Redesigning a Nanobody Against CTP Synthetase

The target is CTP synthetase from Haloferacales, and the sequence shown may be a single domain of it. The binding site lies near the end of this chain, where a hydrophobic strand and a short loop lead into a helix rich in glutamate.

Target sequence: MRAIVAGPDPEAIGEALEALGVAVERVDSPVFADALGEAGIEDADLFVLTDLAEGISVTLAKEANPDVRAVCYGDGELPESIAGTVDLVVDPSLLDAATVAEELVEELA

Starting nanobody: QLQLVESGGGLVQAGGSMRLSCAASRNVYFNLMGWHRQAPGKQRELVAKIEDDIIYYADSVKGRFTISRDNTKNTVYLQMNSLKVEDTAVYYCAAKLLGFTREYWGQGTQVTVSS

Predicted structure:
């Protein structure tokens, strides 16, 4: 299982995924198509966006890999035009990173 | 690992009261928490649940049992009053995380009502 974690990760969801045996590539803001390609988006099972201001990156990820599971794990709101492309939006104040990582791995297994 | 842990079961005389508690091992938000029970030789049945602030009770317990949850929403209670022998069962806590379909279940706690 391969995941890309894009944006700052103060809740450590990347580490939580790694603890479950997920291969994690990290992409810093700003999240552009070139960086996603270098991180291996075309072969990723999971794309986790932590900076919802970078919401267009979900569209870029889905264009490169229509089968990728796209999850927003962060505070804030997504524009409505982007929210429809995201598979899951999770509020970190409601579910911690360890719990979310466990549920995502269970879903994709 | 996220777990649900029941407590408060045991032996009680008919007409008595008992309170069950169920707590999550992590501080997480469940959009659904509830109680089921299984008497010997019977199928497991829903007793009470809270889903998005809507409360449901099975007809067999209405007016006798009260479900509630704490302000953190990671603990659910079942207050059982006017207990009857037919309330004897293993009681299970169940919950669902917001945004996910997986159901979590506790190991169960025995409630025995003696006449």

All structures and binding changes described here are computed, not measured. Numbering is sequential along each chain and follows no antibody scheme. Target residues are always labeled as such, and all others belong to the binder. Each step modifies the baseline, the best design so far.

The nanobody begins by engaging the site through two loops. CDR1 contributes R26, V28 and Y29, while CDR3 contributes L97, F100, R102 and Y104.

Step 1 makes the replacements V28->D and L98->V. V28 rests against target L95 and T99, while L98, in CDR3, only grazes target L94 and L95. With both installed, the nanobody is predicted to be a far superior binder, and it becomes the baseline. D28 keeps the packing and adds hydrogen bonds to target T99 and the backbone of target D96. V98 settles against both leucines, and R26 gains contact with target A98. Carboxylates often suit the exposed hydrogen-bond donors at the start of a helix, and a shorter side chain may fit position 98 better, but the two effects are not separated.

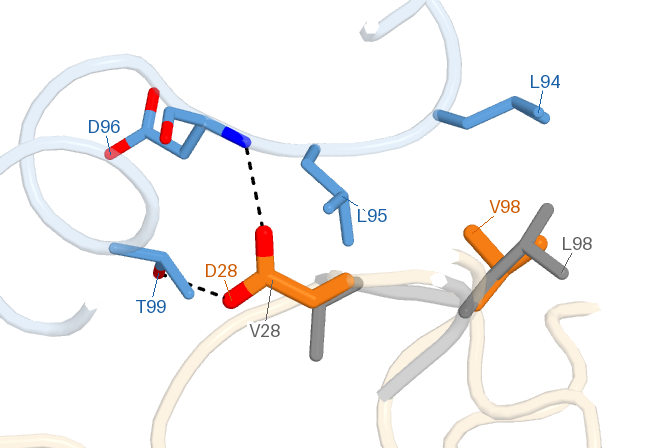
V28->D and L98->V beside target L94, L95, D96 and T99, with old side chains gray, new ones orange and target residues blue. These views use one predicted model apiece and draw its polar contacts as dashes; the text follows the consensus of the predictions, so the two can differ.

Step 2 makes R26->D and R102->G. R26 touches target A98, hydrogen-bonds to target T99 and forms a salt bridge with target E102. R102 pairs with target E103 and touches target E106. When binding is modeled, the variant binds far less strongly than the baseline. No reliable pose emerges, plausibly because two positive charges leave an acidic surface and a negative one arrives.

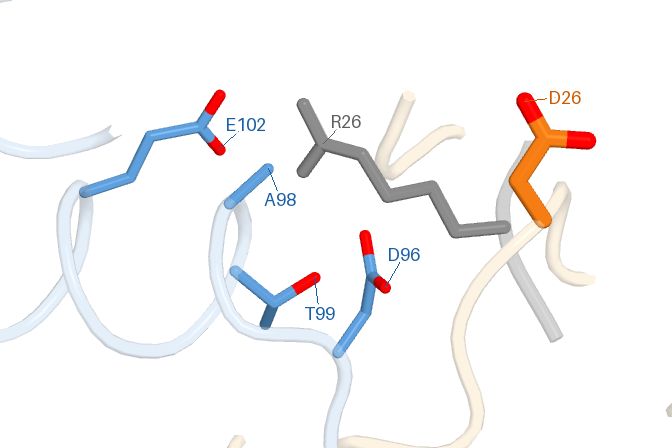
R26->D, overlaid on the earlier pose, near target A98, T99 and E102.

Step 3 makes D28->V and T101->D. D28 holds its two hydrogen bonds, whereas T101, in CDR3, has no lasting contact. For this pair, predicted binding is lower. Valine preserves the packing but cannot form those bonds, and D101 finds no steady partner. The lost bonds are the likelier cause.

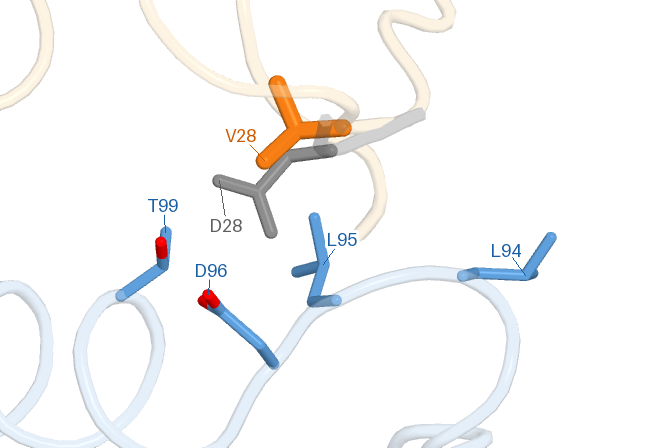
D28->V beside target L95, D96 and T99.

Step 4 makes V98->Y and Y104->K. V98 lies against target L94 and L95, and Y104 both touches and hydrogen-bonds to target E103. Carrying these replacements, the binder is expected to bind worse than the baseline. K104 forms salt bridges with target E103 and E106, but Y98 loses target L95, and D28 lies near the like charge of target D96. The new ion pairs apparently do not offset the costs.

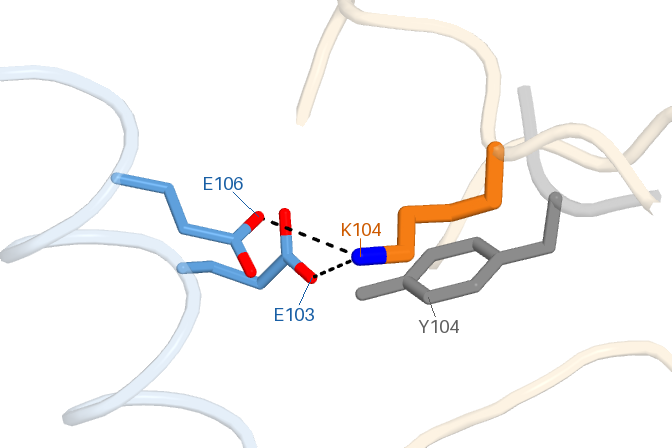
Y104->K beside target E103 and E106.

Step 5 makes R26->K and R102->E, changing the arginines that pair with target E102 and E103. With these installed, the model predicts a far inferior binder. It cannot place the variant with confidence. Lysine retains the charge at 26, so repulsion between the new glutamate and the acidic helix is a reasonable suspect, although lysine may also substitute poorly.

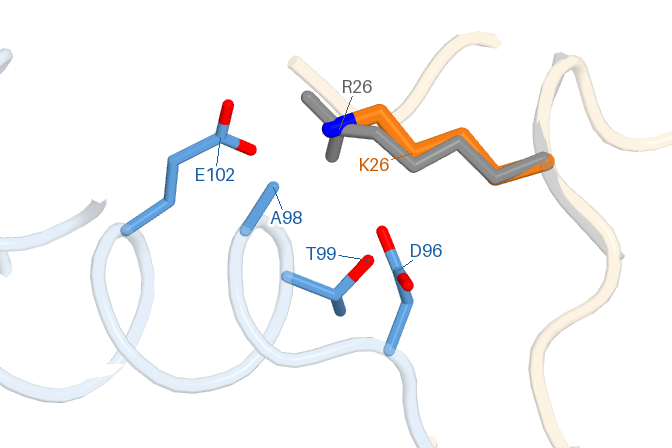
R26->K, overlaid on the earlier pose, near target A98, T99 and E102.

Step 6 makes V98->L and F100->L. V98 meets the target's two loop leucines, and F100 lies across target L88, L95 and E103. The variant is computed to bind far less strongly than the baseline. L100 keeps the same partners, but L98 makes only glancing contact, and L97 loses target T99 and E103. Looser CDR3 packing probably outweighs gains elsewhere, including a salt bridge from R26 to target D96.

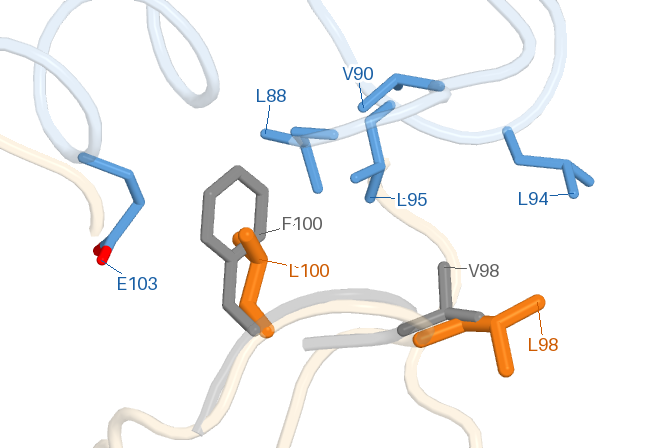
F100->L and V98->L among target L88, L94, L95 and E103.

Step 7 makes N27->I in CDR1, where the asparagine just brushes target L94. For N27->I, predicted binding is much lower. Isoleucine makes no steady contact, and the contacts do not explain so large a loss. An effect on loop shape is possible.

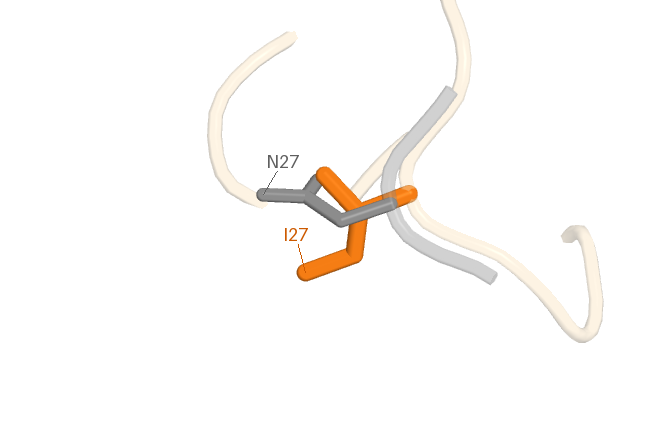
N27->I, with no target residue close enough to be drawn.

Step 8 makes R26->L and D28->L. Both original residues hydrogen-bond to target T99, and they also bond to target E102 and the target D96 backbone, respectively. Carrying two leucines here, the binder is expected to bind far worse than the baseline. No dependable pose results, presumably because hydrocarbon side chains cannot sustain this polar network.

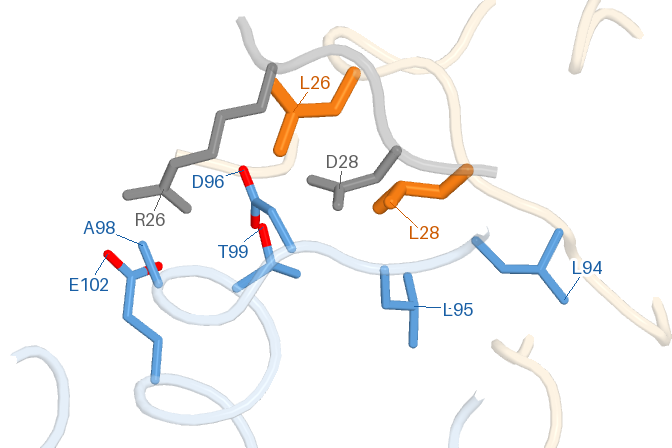
R26->L and D28->L near target L95, D96, T99 and E102.

Step 9 makes R26->H alone, at the arginine spanning target A98, T99 and E102. With histidine installed, the binder is predicted to be inferior. H26 scarcely reaches target T99, and D28 sits close to the negative charge of target D96. This isolates the value of R26, whose length and charge a short, mostly neutral histidine probably cannot match.

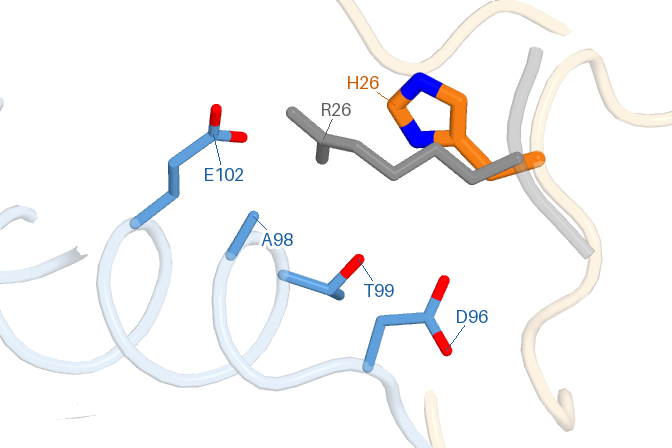
R26->H beside target D96, A98, T99 and E102.

Step 10 makes L97->Y, where leucine nestles among target L95, T99 and E103. In the model, the variant binds far less strongly than the baseline. Tyrosine retains these partners, yet R26 loses target A98, D28 loses its bond to the target D96 backbone, and V98 loses target L94. The larger ring seems to disturb the fit of both loops.

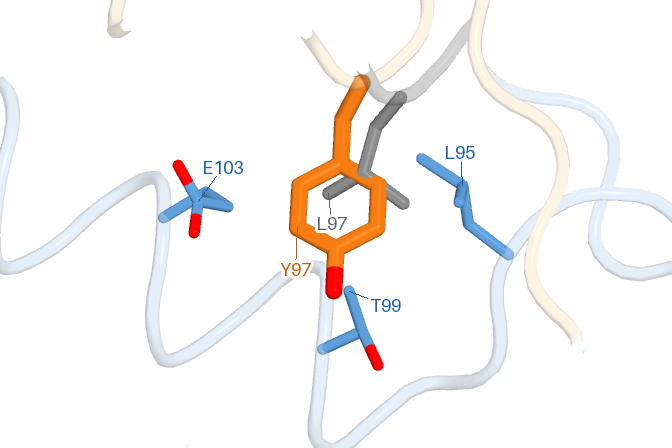
L97->Y among target L95, T99 and E103.

Step 11 makes D28->V and T101->S. D28 bonds to target T99 and the target D96 backbone, while T101 has no stable partner. For this combination, computed binding is much lower. Both bonds vanish and S101 adds no contact, again pointing to D28. The contacts do not explain why the loss exceeds that in step 3.

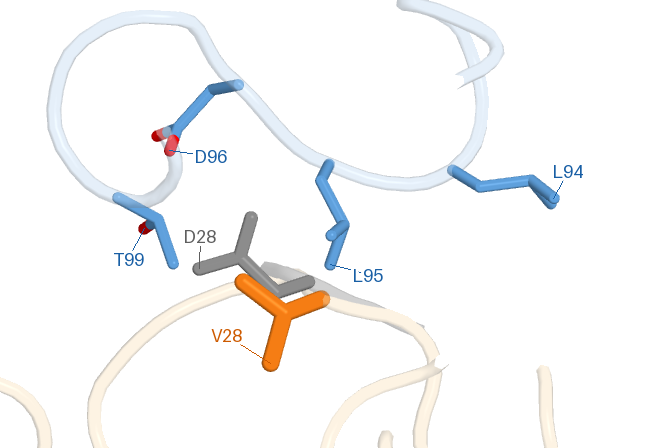
D28->V near target L94, L95, D96 and T99.

Step 12 makes Y29->W and V98->L. Y29 leans on target L94 and shares a backbone hydrogen bond with it, while V98 contacts target L94 and L95. Carrying both replacements, the binder is predicted to bind worse than the baseline. W29 preserves the tyrosine's interactions, but L98 only skims the leucines. This suggests a cost at position 98 without excluding one at 29.

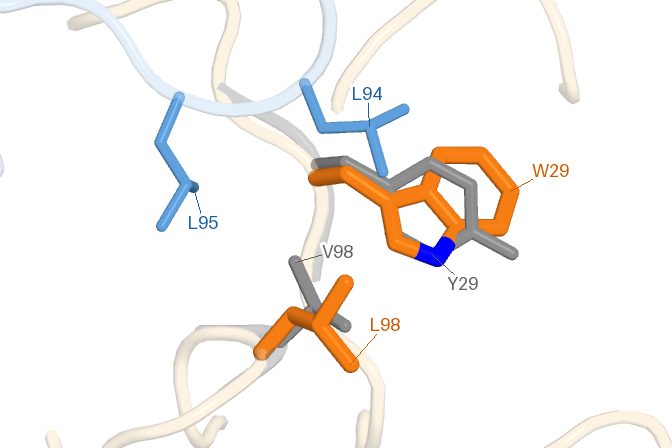
Y29->W and V98->L beside target L94 and L95.

Step 13 makes G99->N in CDR3, where glycine lightly touches target L88. With asparagine installed, the binder is predicted to be superior, and it becomes the baseline. N99 brushes target L88, V89, V90 and L95. Broader coverage of the strand may help, although such light contacts are only a partial explanation.

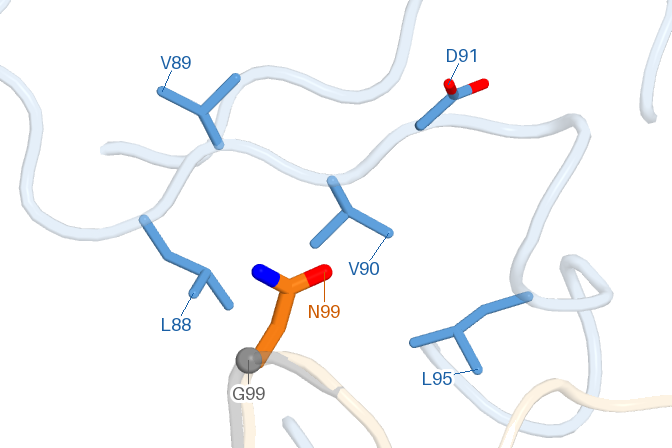
G99->N near target L88, V89, V90 and L95.

Step 14 makes R26->Y and Y104->R. R26 pairs with target E102, and Y104 hydrogen-bonds to target E103. When binding is modeled, the variant binds far less strongly than the new baseline. R104 forms a salt bridge with target E103, but Y26 has no lasting contact, and D28 approaches target D96. An arginine elsewhere apparently does not compensate for losing R26.

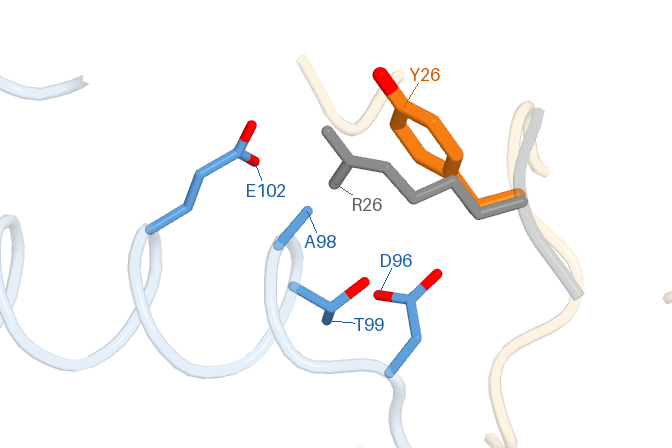
R26->Y near target D96, A98, T99 and E102.

Step 15 makes R26->H with N99 now present. The arginine still contacts target A98, T99 and E102. For this replacement, predicted binding is lower. H26 only grazes target T99, D28 nears target D96, and framework residue L2 loses its backbone hydrogen bond to target E102. Extra packing by N99 and F100 seems insufficient to cover these losses.

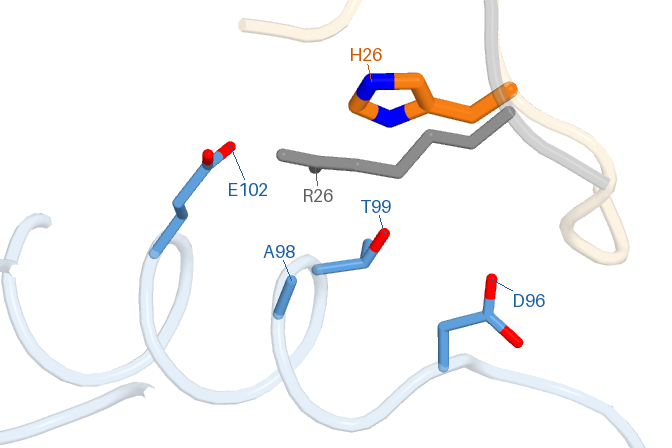
R26->H alongside target A98, T99 and E102.

Step 16 makes F100->V, replacing the ring that covers target L88, L95 and E103. Carrying valine, the binder is expected to bind far worse than the baseline. The model finds no convincing pose, probably because valine is too small to span this patch.

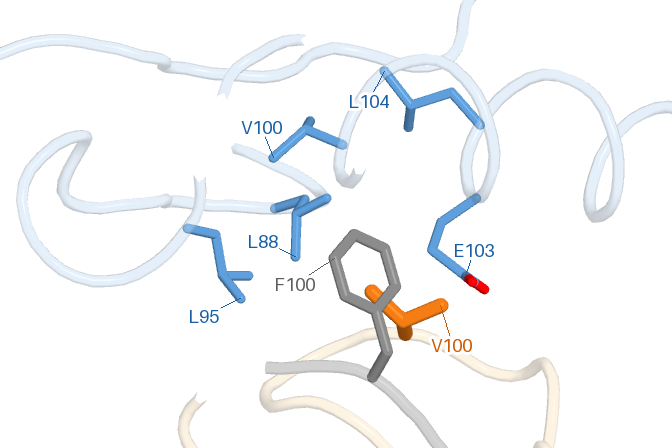
F100->V in the binder near target L88, L95, E103 and L104.

Step 17 makes R26->Y and D28->V, at the two CDR1 side chains that hydrogen-bond to target T99. With both installed, the binder is predicted to be far inferior. Its placement is uncertain, consistent with losing the same polar network as in step 8.

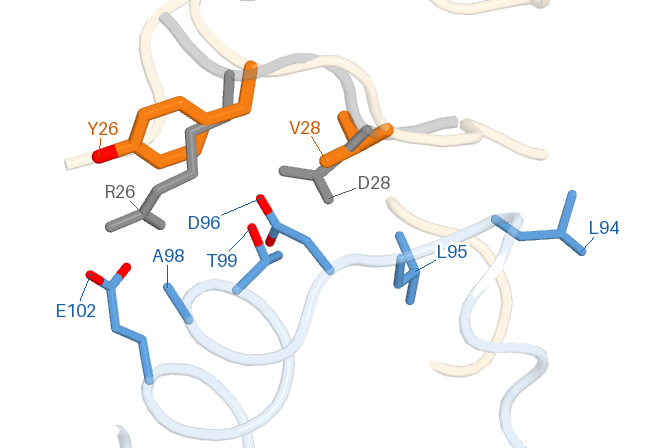
R26->Y and D28->V near target L95, D96, T99 and E102.

The best design is that of step 13. It carries V28->D, L98->V and G99->N, has a confidently modeled interface, and is predicted to bind far better than the starting nanobody.

Final sequence: QLQLVESGGGLVQAGGSMRLSCAASRNDYFNLMGWHRQAPGKQRELVAKIEDDIIYYADSVKGRFTISRDNTKNTVYLQMNSLKVEDTAVYYCAAKLVNFTREYWGQGTQVTVSS

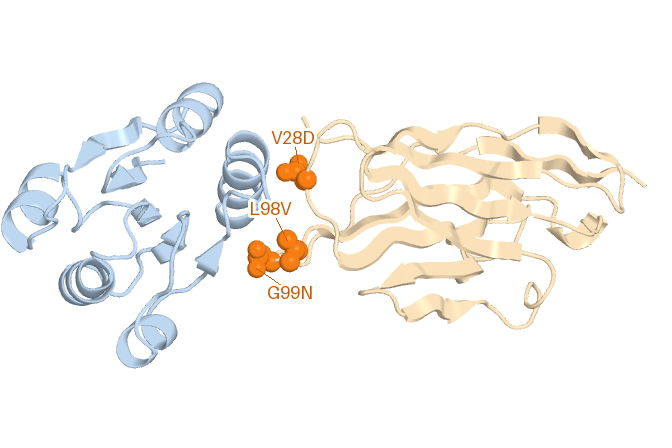
The final complex, with the target pale blue, the binder pale orange and the side chains from V28->D, L98->V and G99->N as orange spheres.

Against this target, the predictions favor a polar grip from CDR1 and closely fitted packing from CDR3. In CDR1, they favor arginine at 26 to reach target E102, aspartate at 28 to bond with target T99 and the target D96 backbone, and asparagine over isoleucine at 27, with Y29 lying against target L94. In CDR3, they favor leucine at 97, compact valine at 98, asparagine at 99 and phenylalanine at 100, all gathered around target L95. R102 and Y104 supply a positive charge and a hydrogen-bond donor for target E103. The preferences at 28, 29, 98, 102 and 104 rest on paired replacements and are less certain.

The predictions disfavor removing the arginines that face the acidic helix, making position 28 hydrophobic, enlarging 97 or 98, and shrinking 100. A replacement that keeps its own contacts can still cost its neighbors theirs.